The target is a methyltransferase domain-containing protein from Flavobacteriaceae. Its binding site is a largely hydrophobic helical surface, bordered by a strand and loops that contribute further aromatic side chains. Every structure and binding effect described here is a computational prediction rather than a measurement.

Target sequence: MADFLKRNRETELMDDLSLDETRLNAVLLDIDRANRLLNGNNLTIKAVEALISEHPKESYTILDMGCGNGSMLRSVVLWARKRKISIACMGVDLNGKSLALAREQSRDFPEIIYLQQDILALRPDELPCDILLCTLTMHHFKDEEIPRFLDQFSKLGRIGFIINDLQRSVWAYYLFKLFSTIFIRTDIAKQDGLTSIKSGFVKGELEAFAEKLPQMRHSIEQKWAFRYLWLAQH

Starting minibinder sequence: MTEQEQFMMPATGLFNMLAGYVYDPDKAKREFALRFFKFVLEDVEMIDAEEDDIAPNIRRGITRLKSDSQYNIGEIEAQ

Predicted structure:
């Protein structure tokens, strides 16, 4: 019986460093498929468009924290090319195997570079960006860690940051079980998807985190399907 | 949109997609749909056991998913 009153602290199976690159790639492809089918990338892209519209510049730098195999950044670049917007992107992740896949899959995307780095170790005065993205990543952090990450996001992003993450809901859990039978091929991605939903957020939790950055303007909206889209800007 | 509506709409869509396989000449598609309908019944069983305050329209939808899944399981197994 799943308890949805508090965030779950279980780790995901895909975080196992012994997982070889072929199996990791299969899991990451499942996550990409799920995110595309559940409208996840479009939410972040629309948020980027909204921030750019309010902050016109000749070019933008975008940092994706927890970039995985680079799927989100490639979607952003394709969108920007179609709109003739000049961008440079950096994907940051701790998993070297994921970044190897990201570099391979991003050969046609010279706008994107990848760095294996802890986001907390980046120096805002040396490596600033305009917009920081954090998609399906923040739910991996414990409640007590999140304020430190948010403080860093606020310092790195000159315009601000966009968080797109899971709503914790038993109804999302029921839906994902059905969805995964059709669209998810690896057992790891099925299990991690359920773990991720239990680690997701409710609106009050995100609002409490946002209150720790009172100098920024915050917008936190529930989005279909079982997502919160959080825009924070200076 | 409520959380229950965010579940019901796509759950109904997935059900309708797999309902098209019940009489498919390809046995593999029928067996795939069979497993899906059994998962629907597992979800309904958990919802019936664990969830309170289900909106009336959502309750009707869950009841329909249950009865239609039981019917489709029977149809596939009779083949």
């Amino acid at each position: 019986m799943a308890d949805f009153l508090k965030r779950n602290r279980e780790t995901e199976l895909m975080d196992d460093l012994s997982l070889d690159e072929t199996r990791l790639n299969a899991v990451l492809l499942d996550i990409d498929r799920a995110n595309r089918l559940l409208n996840g990338n479009n939410l972040t892209i629309k948020a980027v468009e909204a921030l750019i519209s309010e902050h016109p510049k000749e070019s933008y730098t975008i940092l994706d924290m927890g970039c995985g195999n680079g799927s989100m950044l490639r979607s952003v670049v394709l969108w920007a090319r179609k709109r003739k917007i000049s961008i440079a992107c950096m994907g940051v992740d701790l998993n070297g195997k994921s970044l190897a896949l990201a570099r391979e899959q991003s050969r046609d995307f010279p706008e994107i570079i990848y760095l294996q780095q802890d986001i907390l170790a980046l120096r805002p005065d040396e490596l600033p960006c305009d917009i920081l993205l954090c998609t399906l990543t923040m739910h991996h952090f414990k409640d007590e860690e999140i304020p430190r990450f948010l403080d860093q996001f606020s310092k790195l992003g000159r315009i601000g940051f966009i968080i797109n993450d899971l709503q914790r809901s038993v109804w999302a859990y029921y839906l994902f079980k059905l969805f995964s039978t059709i669209f998810i091929r690896t057992d790891i991605a099925k299990q991690d998807g359920l773990t991720s939903i239990k680690s997701g957020f409710v609106k009050g939790e995100l609002e409490a985190f946002a209150e720790k950055l009172p100098q920024m303007r915050h917008s936190i909206e529930q989005k279909w399907a079982f997502r919160y889209l959080w825009l924070a800007q200076h | 949109m409520t959380e229950q509506e965010q579940f019901m709409m796509p759950a109904t869509g997935l059900f309708n997609m797999l309902a098209g396989y019940v009489y498919d000449p390809d046995k593999a598609k029928r067996e795939f749909a069979l497993r899906f309908f059994k998962f629907v019944l597992e979800d309904v069983e958990m919802i019936d056991a664990e969830e309170d305050d289900i909106a009336p329209n959502i309750r009707r939808g869950i009841t329909r998913l249950k009865s239609d899944s039981q019917y489709n399981i029977g149809e596939i197994e009779a083949q």

The target presents Trp171, Tyr174, Leu175, Lys177, Leu178, Phe179, Thr181, Ile182 and Phe183 on its helical surface, with Trp224 and Phe226 on a neighbouring loop. The binder has 79 residues, so higher numbers always belong to the target. Each step edits the best design so far and is compared with it.

## Step 1: Gln4Val, Asp43Val, Glu51Met

Should Gln4Val, Asp43Val and Glu51Met be adopted, the target is predicted to be held far more weakly. Beforehand, Gln4 rests against Trp171, Asp43 forms a salt bridge with Lys177, and Glu51 hydrogen-bonds to Tyr174. The nonpolar replacements cannot keep those polar bonds, but the variant has no reliable pose and no single edit can be blamed. The starting design stays.

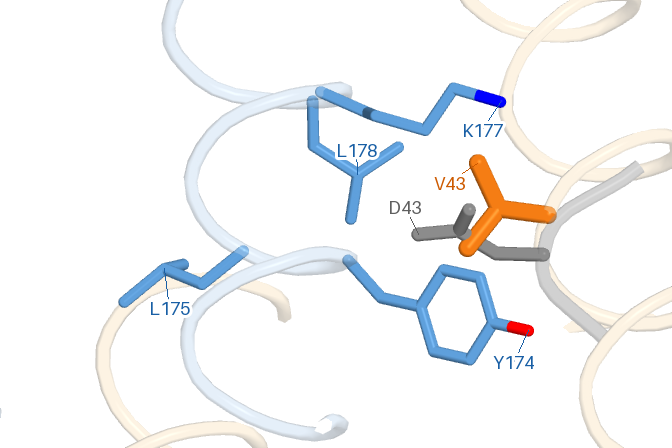
Asp43Val beside target Tyr174, Lys177 and Leu178, with the old side chain gray, the new one orange and target residues blue. Only one of the repeated predictions is pictured each time, with dashes for its possible hydrogen bonds; some don't hold up in repeat predictions, and the text doesn't count them.

## Step 2: Leu18Met

The Leu18Met variant has higher predicted affinity than the best design so far. Both side chains reach from helix 1 to Ile182, so the contacts alone do not explain the gain, although flexible methionine may fit more comfortably. The edit is carried forward.

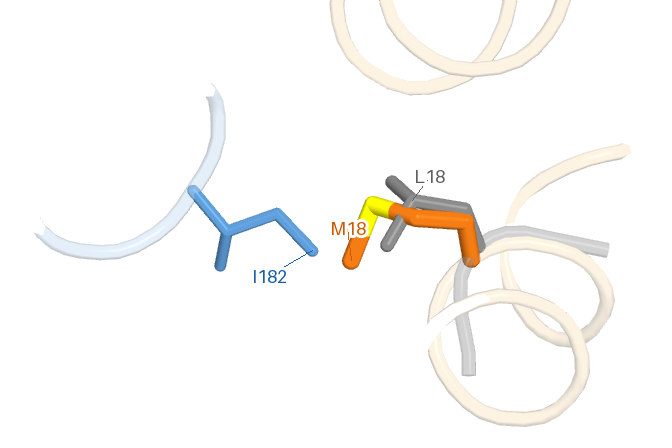
Leu18Met beside target Ile182.

## Step 3: Gln6Val, Phe7Tyr, Phe39Asp

Applying Gln6Val, Phe7Tyr and Phe39Asp yields a far looser predicted binder, which cannot be confidently placed. Valine lacks the amide suited to Gln6's hydrogen bond with the Phe226 backbone. Tyrosine adds a hydroxyl where Phe7 meets Trp171, Tyr174 and Leu175, and aspartate puts a charge where Phe39 meets Thr181. Any of these could contribute, and none is kept.

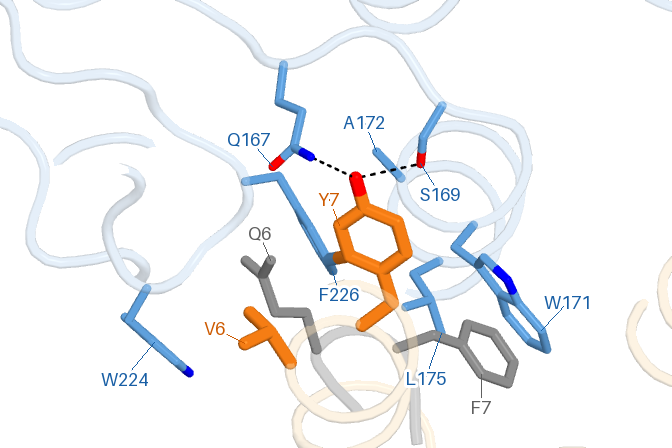
Phe7Tyr and Gln6Val among target Trp171, Leu175, Trp224 and Phe226.

## Step 4: Phe39Lys

With Phe39Lys, predicted binding moves sharply downward. The helix 2 ring that lies against Thr181 gives way to a positive charge, and no dependable pose emerges. A charge may be poorly accommodated near hydrophobic Leu178, and Lys177 could add repulsion. Phe39 is retained.

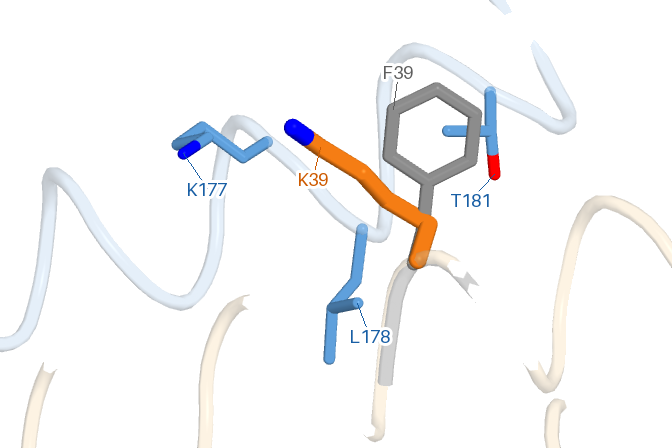
Phe39Lys laid onto the earlier design's pose, beside target Lys177, Leu178 and Thr181.

## Step 5: Met1Phe, Phe32Leu, Asp43Val

If Met1Phe, Phe32Leu and Asp43Val are adopted, the target is expected to be held more tightly. Phe1 settles against Trp224, which methionine only grazes, while Leu32 gives up the contact with Ile182. Val43 loses the salt bridge but lies against Tyr174, Lys177 and Leu178, a patch whose ring and carbon chains plausibly suit valine. All three are carried forward, with the credit undivided. Asp43Val is thus unlikely to explain step 1 by itself.

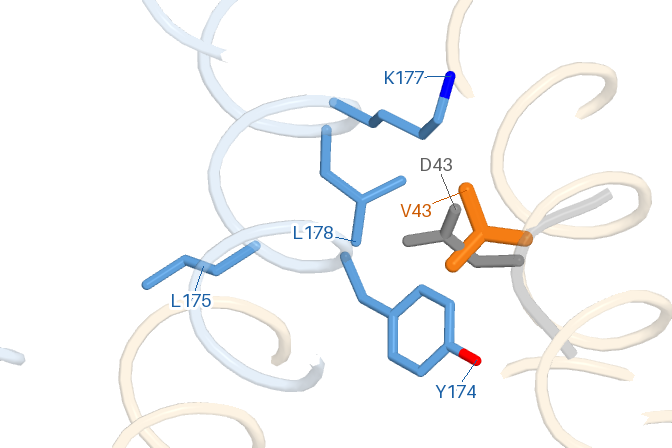
Asp43Val beside target Tyr174, Leu175, Lys177 and Leu178.

## Step 6: Phe1Ile, Pro10Gly

The variant carrying Phe1Ile and Pro10Gly has higher computed affinity. Both positions actually loosen their contacts, the first with Trp224 and the second with Leu175 and Trp224. Elsewhere, Gln6 gains a hydrogen bond to Gln167 and Glu51 reaches Val170, while Phe36 leaves Thr181 and Val43 leaves Lys177. Removing proline may let helix 1 settle differently, but neither edit is isolated. Both are kept.

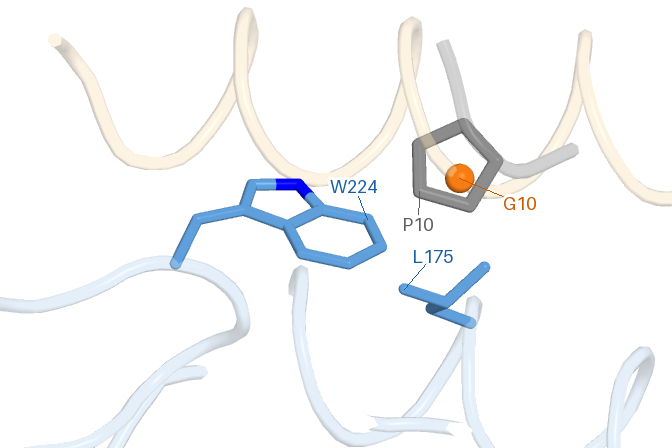
Pro10Gly beside target Leu175 and Trp224.

## Step 7: Gln4Met, Met46Glu, Ile54Val

Gln4Met, Met46Glu and Ile54Val together yield a binder predicted to match the best design so far. Positions 4 and 54 remain on Trp171. Where Met46 leans on Lys177, Glu46 forms a salt bridge with it and touches Tyr174. The cost of desolvating the charges may cancel their attraction. The edits are set aside.

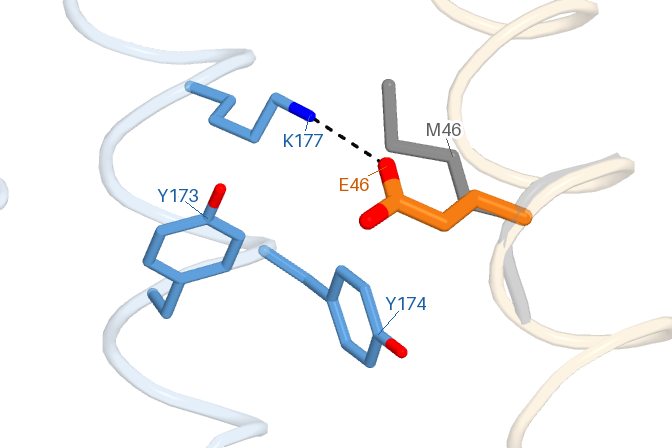
Met46Glu beside target Tyr173, Tyr174 and Lys177.

## Step 8: Ile1Met, Gln6Met

With Ile1Met and Gln6Met, predicted binding shows no clear shift. Binder position 1 stays peripheral. Met6 exchanges the hydrogen bonds to Gln167 and the Phe226 backbone for broader packing across Gln222, Trp224, Ala225 and Phe226, apparently an even trade. Neither edit is kept.

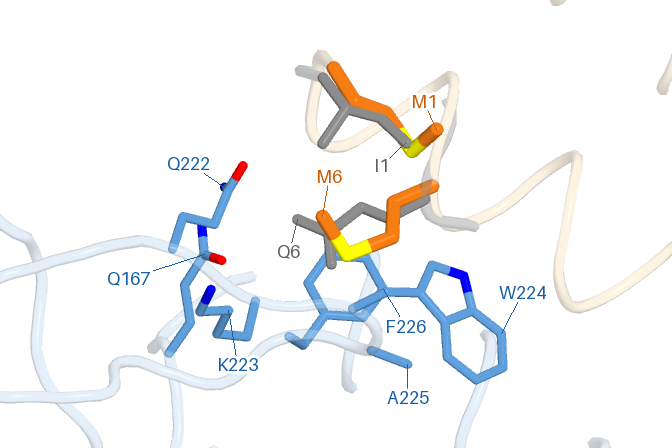
Gln6Met and Ile1Met near target Gln167, Gln222, Trp224 and Phe226.

## Step 9: Leu32Gly, Phe39Tyr

Should Leu32Gly and Phe39Tyr be adopted, the target is predicted to be held about as tightly. Leu32, which by now reaches Ile182, gives way to a glycine with no lasting contact. Tyr39 keeps Lys177 and exchanges Leu178 for Thr181. The lost packing seems dispensable in this combination, and the best design so far stands.

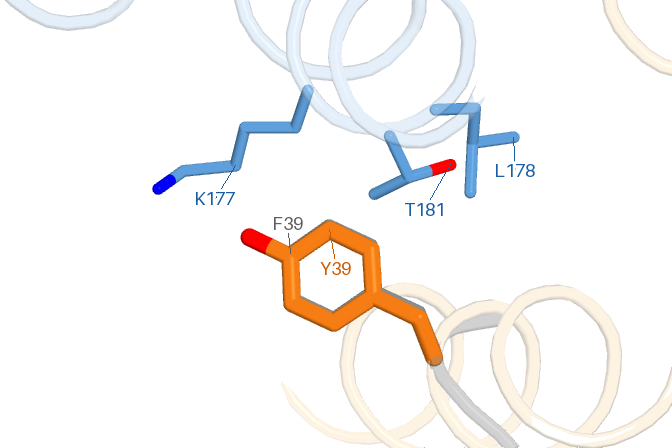
Phe39Tyr beside target Lys177, Leu178 and Thr181.

## Step 10: Ile54Val

The Ile54Val variant has similar modelled affinity. This loop position meets Trp171 with either side chain, suggesting that isoleucine's extra carbon adds little. Ile54 stays.

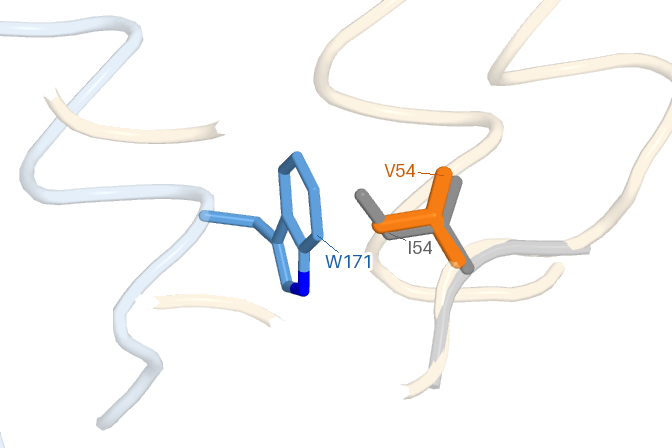
Ile54Val beside target Trp171.

## Step 11: Arg35Asp, Glu50Ala

Applied to helix 2, Arg35Asp and Glu50Ala yield a binder computed to be roughly equivalent. Position 35 loses a glancing contact with Thr181, and position 50 leaves the target's Met1 and merely brushes Tyr174. Tolerance of one charge reversed and another removed suggests that both are peripheral. Neither edit is retained.

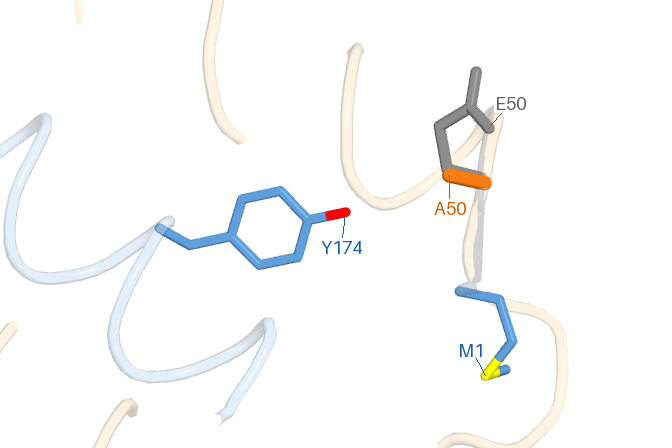
Glu50Ala near target Met1 and Tyr174.

## Step 12: Phe39Ala

With Phe39Ala, predicted binding stays about level. Phenylalanine lies against Lys177 and Leu178, whereas alanine only skims Leu178 and Thr181, and Val43 picks up Lys177. The ring appears unnecessary here, which suggests that the loss in step 4 comes from introducing lysine. The edit is not carried forward.

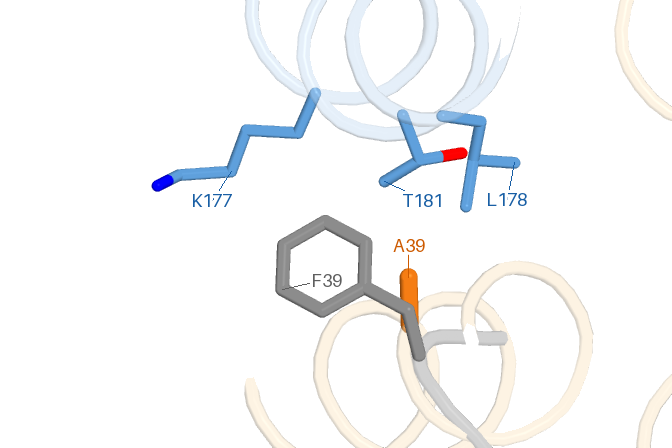
Phe39Ala beside target Lys177, Leu178 and Thr181.

## Step 13: Leu14His, Val43Ala

If Leu14His and Val43Ala are adopted, the target is expected to be held far more weakly. Leu14, on helix 1, sits among Leu178, Phe179, Ile182 and Phe183. Histidine brings polar atoms into this hydrophobic cluster and loses Phe183. Ala43 loses Tyr174 and scarcely reaches Leu178, and Gln6's bond to Gln167 also disappears. Either edit could be responsible, and both are rejected.

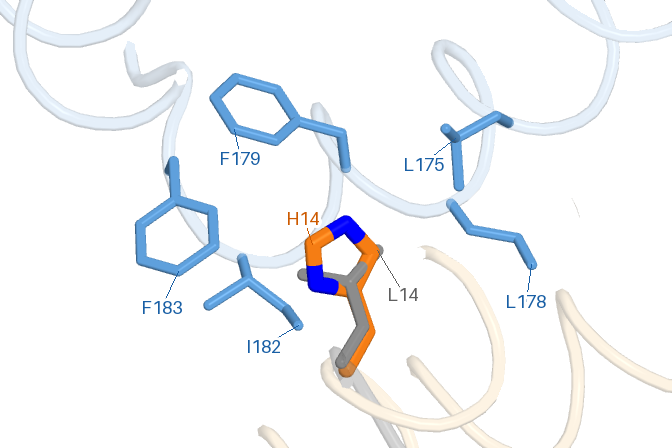
Leu14His among target Leu178, Phe179, Ile182 and Phe183.

## Step 14: Phe39Val, Met46Glu, Asn72Tyr

The variant combining Phe39Val, Met46Glu and Asn72Tyr has similar predicted affinity. Position 39 shifts from Lys177 and Leu178 to Thr181, and Glu46 again pairs with Lys177 without evident benefit. Position 72, on helix 3, makes no stable target contact in either form. None is kept.

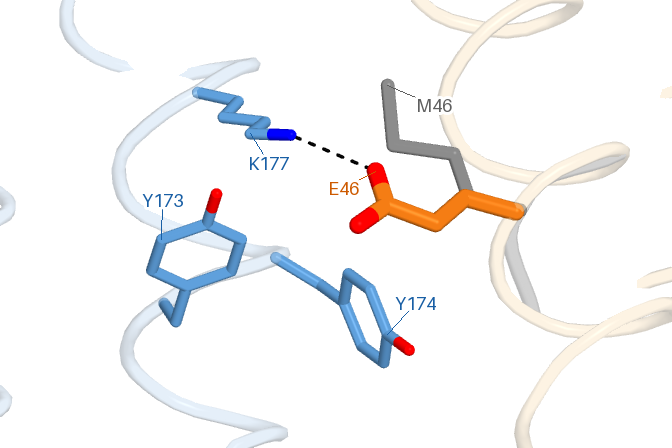
Met46Glu beside target Tyr173, Tyr174 and Lys177.

## Step 15: Gln6Glu

Gln6Glu yields a binder predicted to be on a par with the best design so far. Similar in shape to glutamine, glutamate preserves the packing against Trp224 and Phe226 and the backbone hydrogen bond, while its other bond moves from Gln167 to Gln222. Gln6 stays.

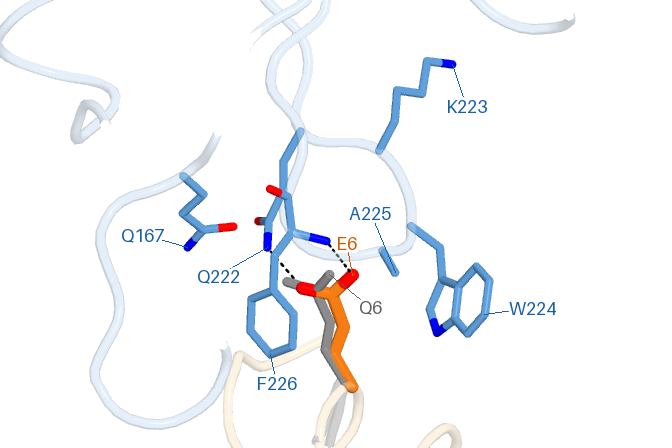
Gln6Glu near target Gln167, Gln222, Trp224 and Phe226.

## Step 16: Leu14Lys

With Leu14Lys, computed binding falls steeply. Lysine still reaches Phe179 and Phe183 but loses Leu178 and Ile182. This lone edit shows the position's importance, and agrees with step 13 in suggesting that the cluster resists burying a polar group. Leu14 is retained.

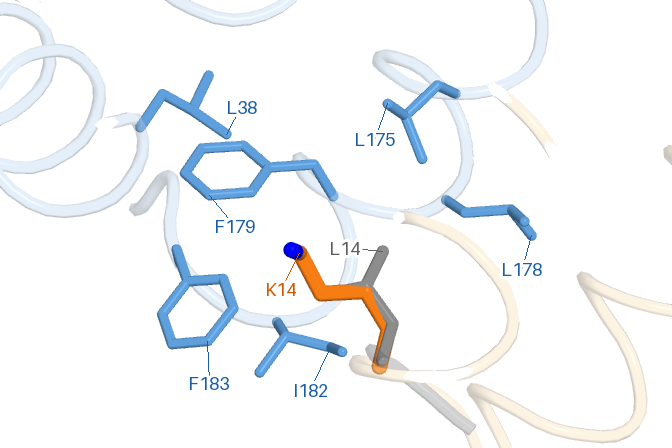
Leu14Lys among target Leu178, Phe179, Ile182 and Phe183.

## Step 17: Ile1Gln, Phe7Leu, Ile47Met

Should Ile1Gln, Phe7Leu and Ile47Met be adopted, the target is predicted to be held more weakly. Leu7 keeps Trp171, Tyr174 and Leu175 but no longer reaches Leu178, while binder positions 1 and 47 keep their partners. Glu51 also slips off Val170 and Trp171. Losing the aromatic ring is a plausible cause, though it is not tested alone. The edits are discarded.

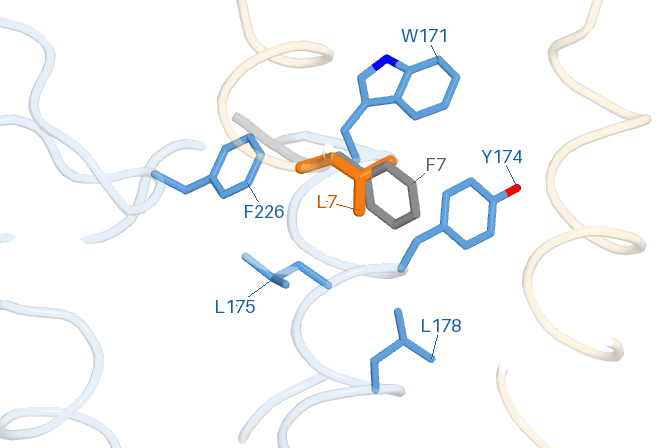
Phe7Leu among target Trp171, Tyr174, Leu175 and Leu178.

## Step 18: Met18Leu, Glu51Ile

The variant with Met18Leu and Glu51Ile has similar computed affinity. Leu18 still meets Ile182, and Ile51 keeps the loop's packing against Val170, Trp171 and Tyr174 without the hydrogen bond to Tyr174. Since this reverses step 2, either Ile51 compensates or methionine matters less in this background. Neither edit is kept.

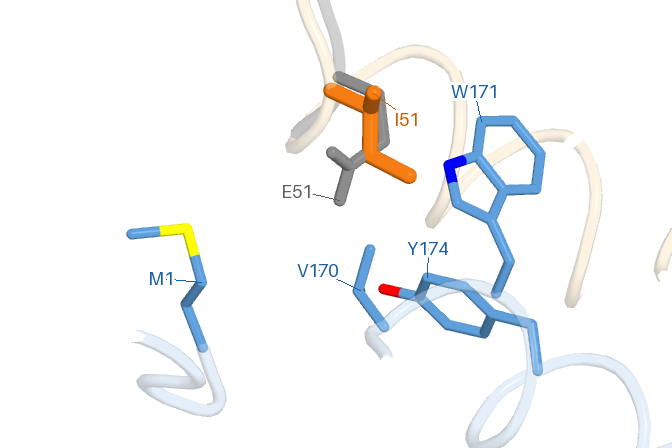
Glu51Ile beside target Val170, Trp171 and Tyr174.

## The resulting design

The best design overall is that of step 6, which differs from the start by Met1Ile, Pro10Gly, Leu18Met, Phe32Leu and Asp43Val. It is predicted to bind far better than the start, through a confidently modelled interface.

Final sequence: ITEQEQFMMGATGLFNMMAGYVYDPDKAKRELALRFFKFVLEVVEMIDAEEDDIAPNIRRGITRLKSDSQYNIGEIEAQ

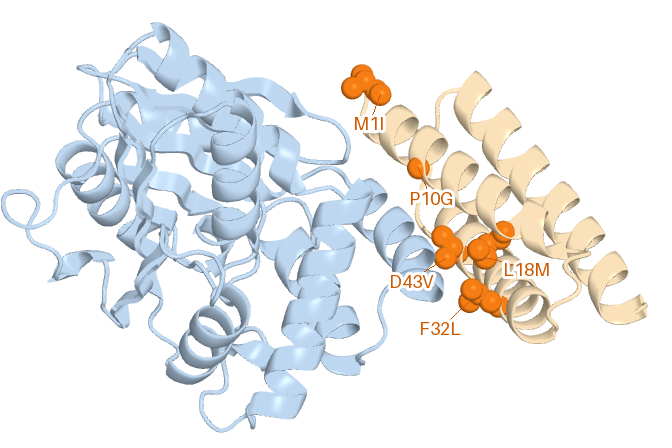
The final complex, with the target pale blue, the binder pale orange and side chains that differ from the start as orange spheres.

## What the target favors

The predictions favor a continuous hydrophobic face against the target's helical surface. The clearest requirement is a nonpolar side chain such as leucine at binder position 14, facing Leu178, Phe179, Ile182 and Phe183. Methionine at 18 is favored over leucine when compared alone. Phenylalanine at 7, valine at 43 and glycine in place of proline at 10 also appear favorable, although that evidence comes from combined edits. Phe36 and Val40 help cover Leu178 but are never varied, and Ile47, Glu51 and Ile54 gather around Trp171.

The edges are more permissive. Position 6 accepts hydrogen bonding or methionine packing beside Trp224 and Phe226, position 39 accepts uncharged side chains from alanine to tyrosine, and salt bridges to Lys177 bring no evident advantage. The predictions chiefly disfavor polar or charged residues at 14, and lysine, possibly also aspartate, at 39.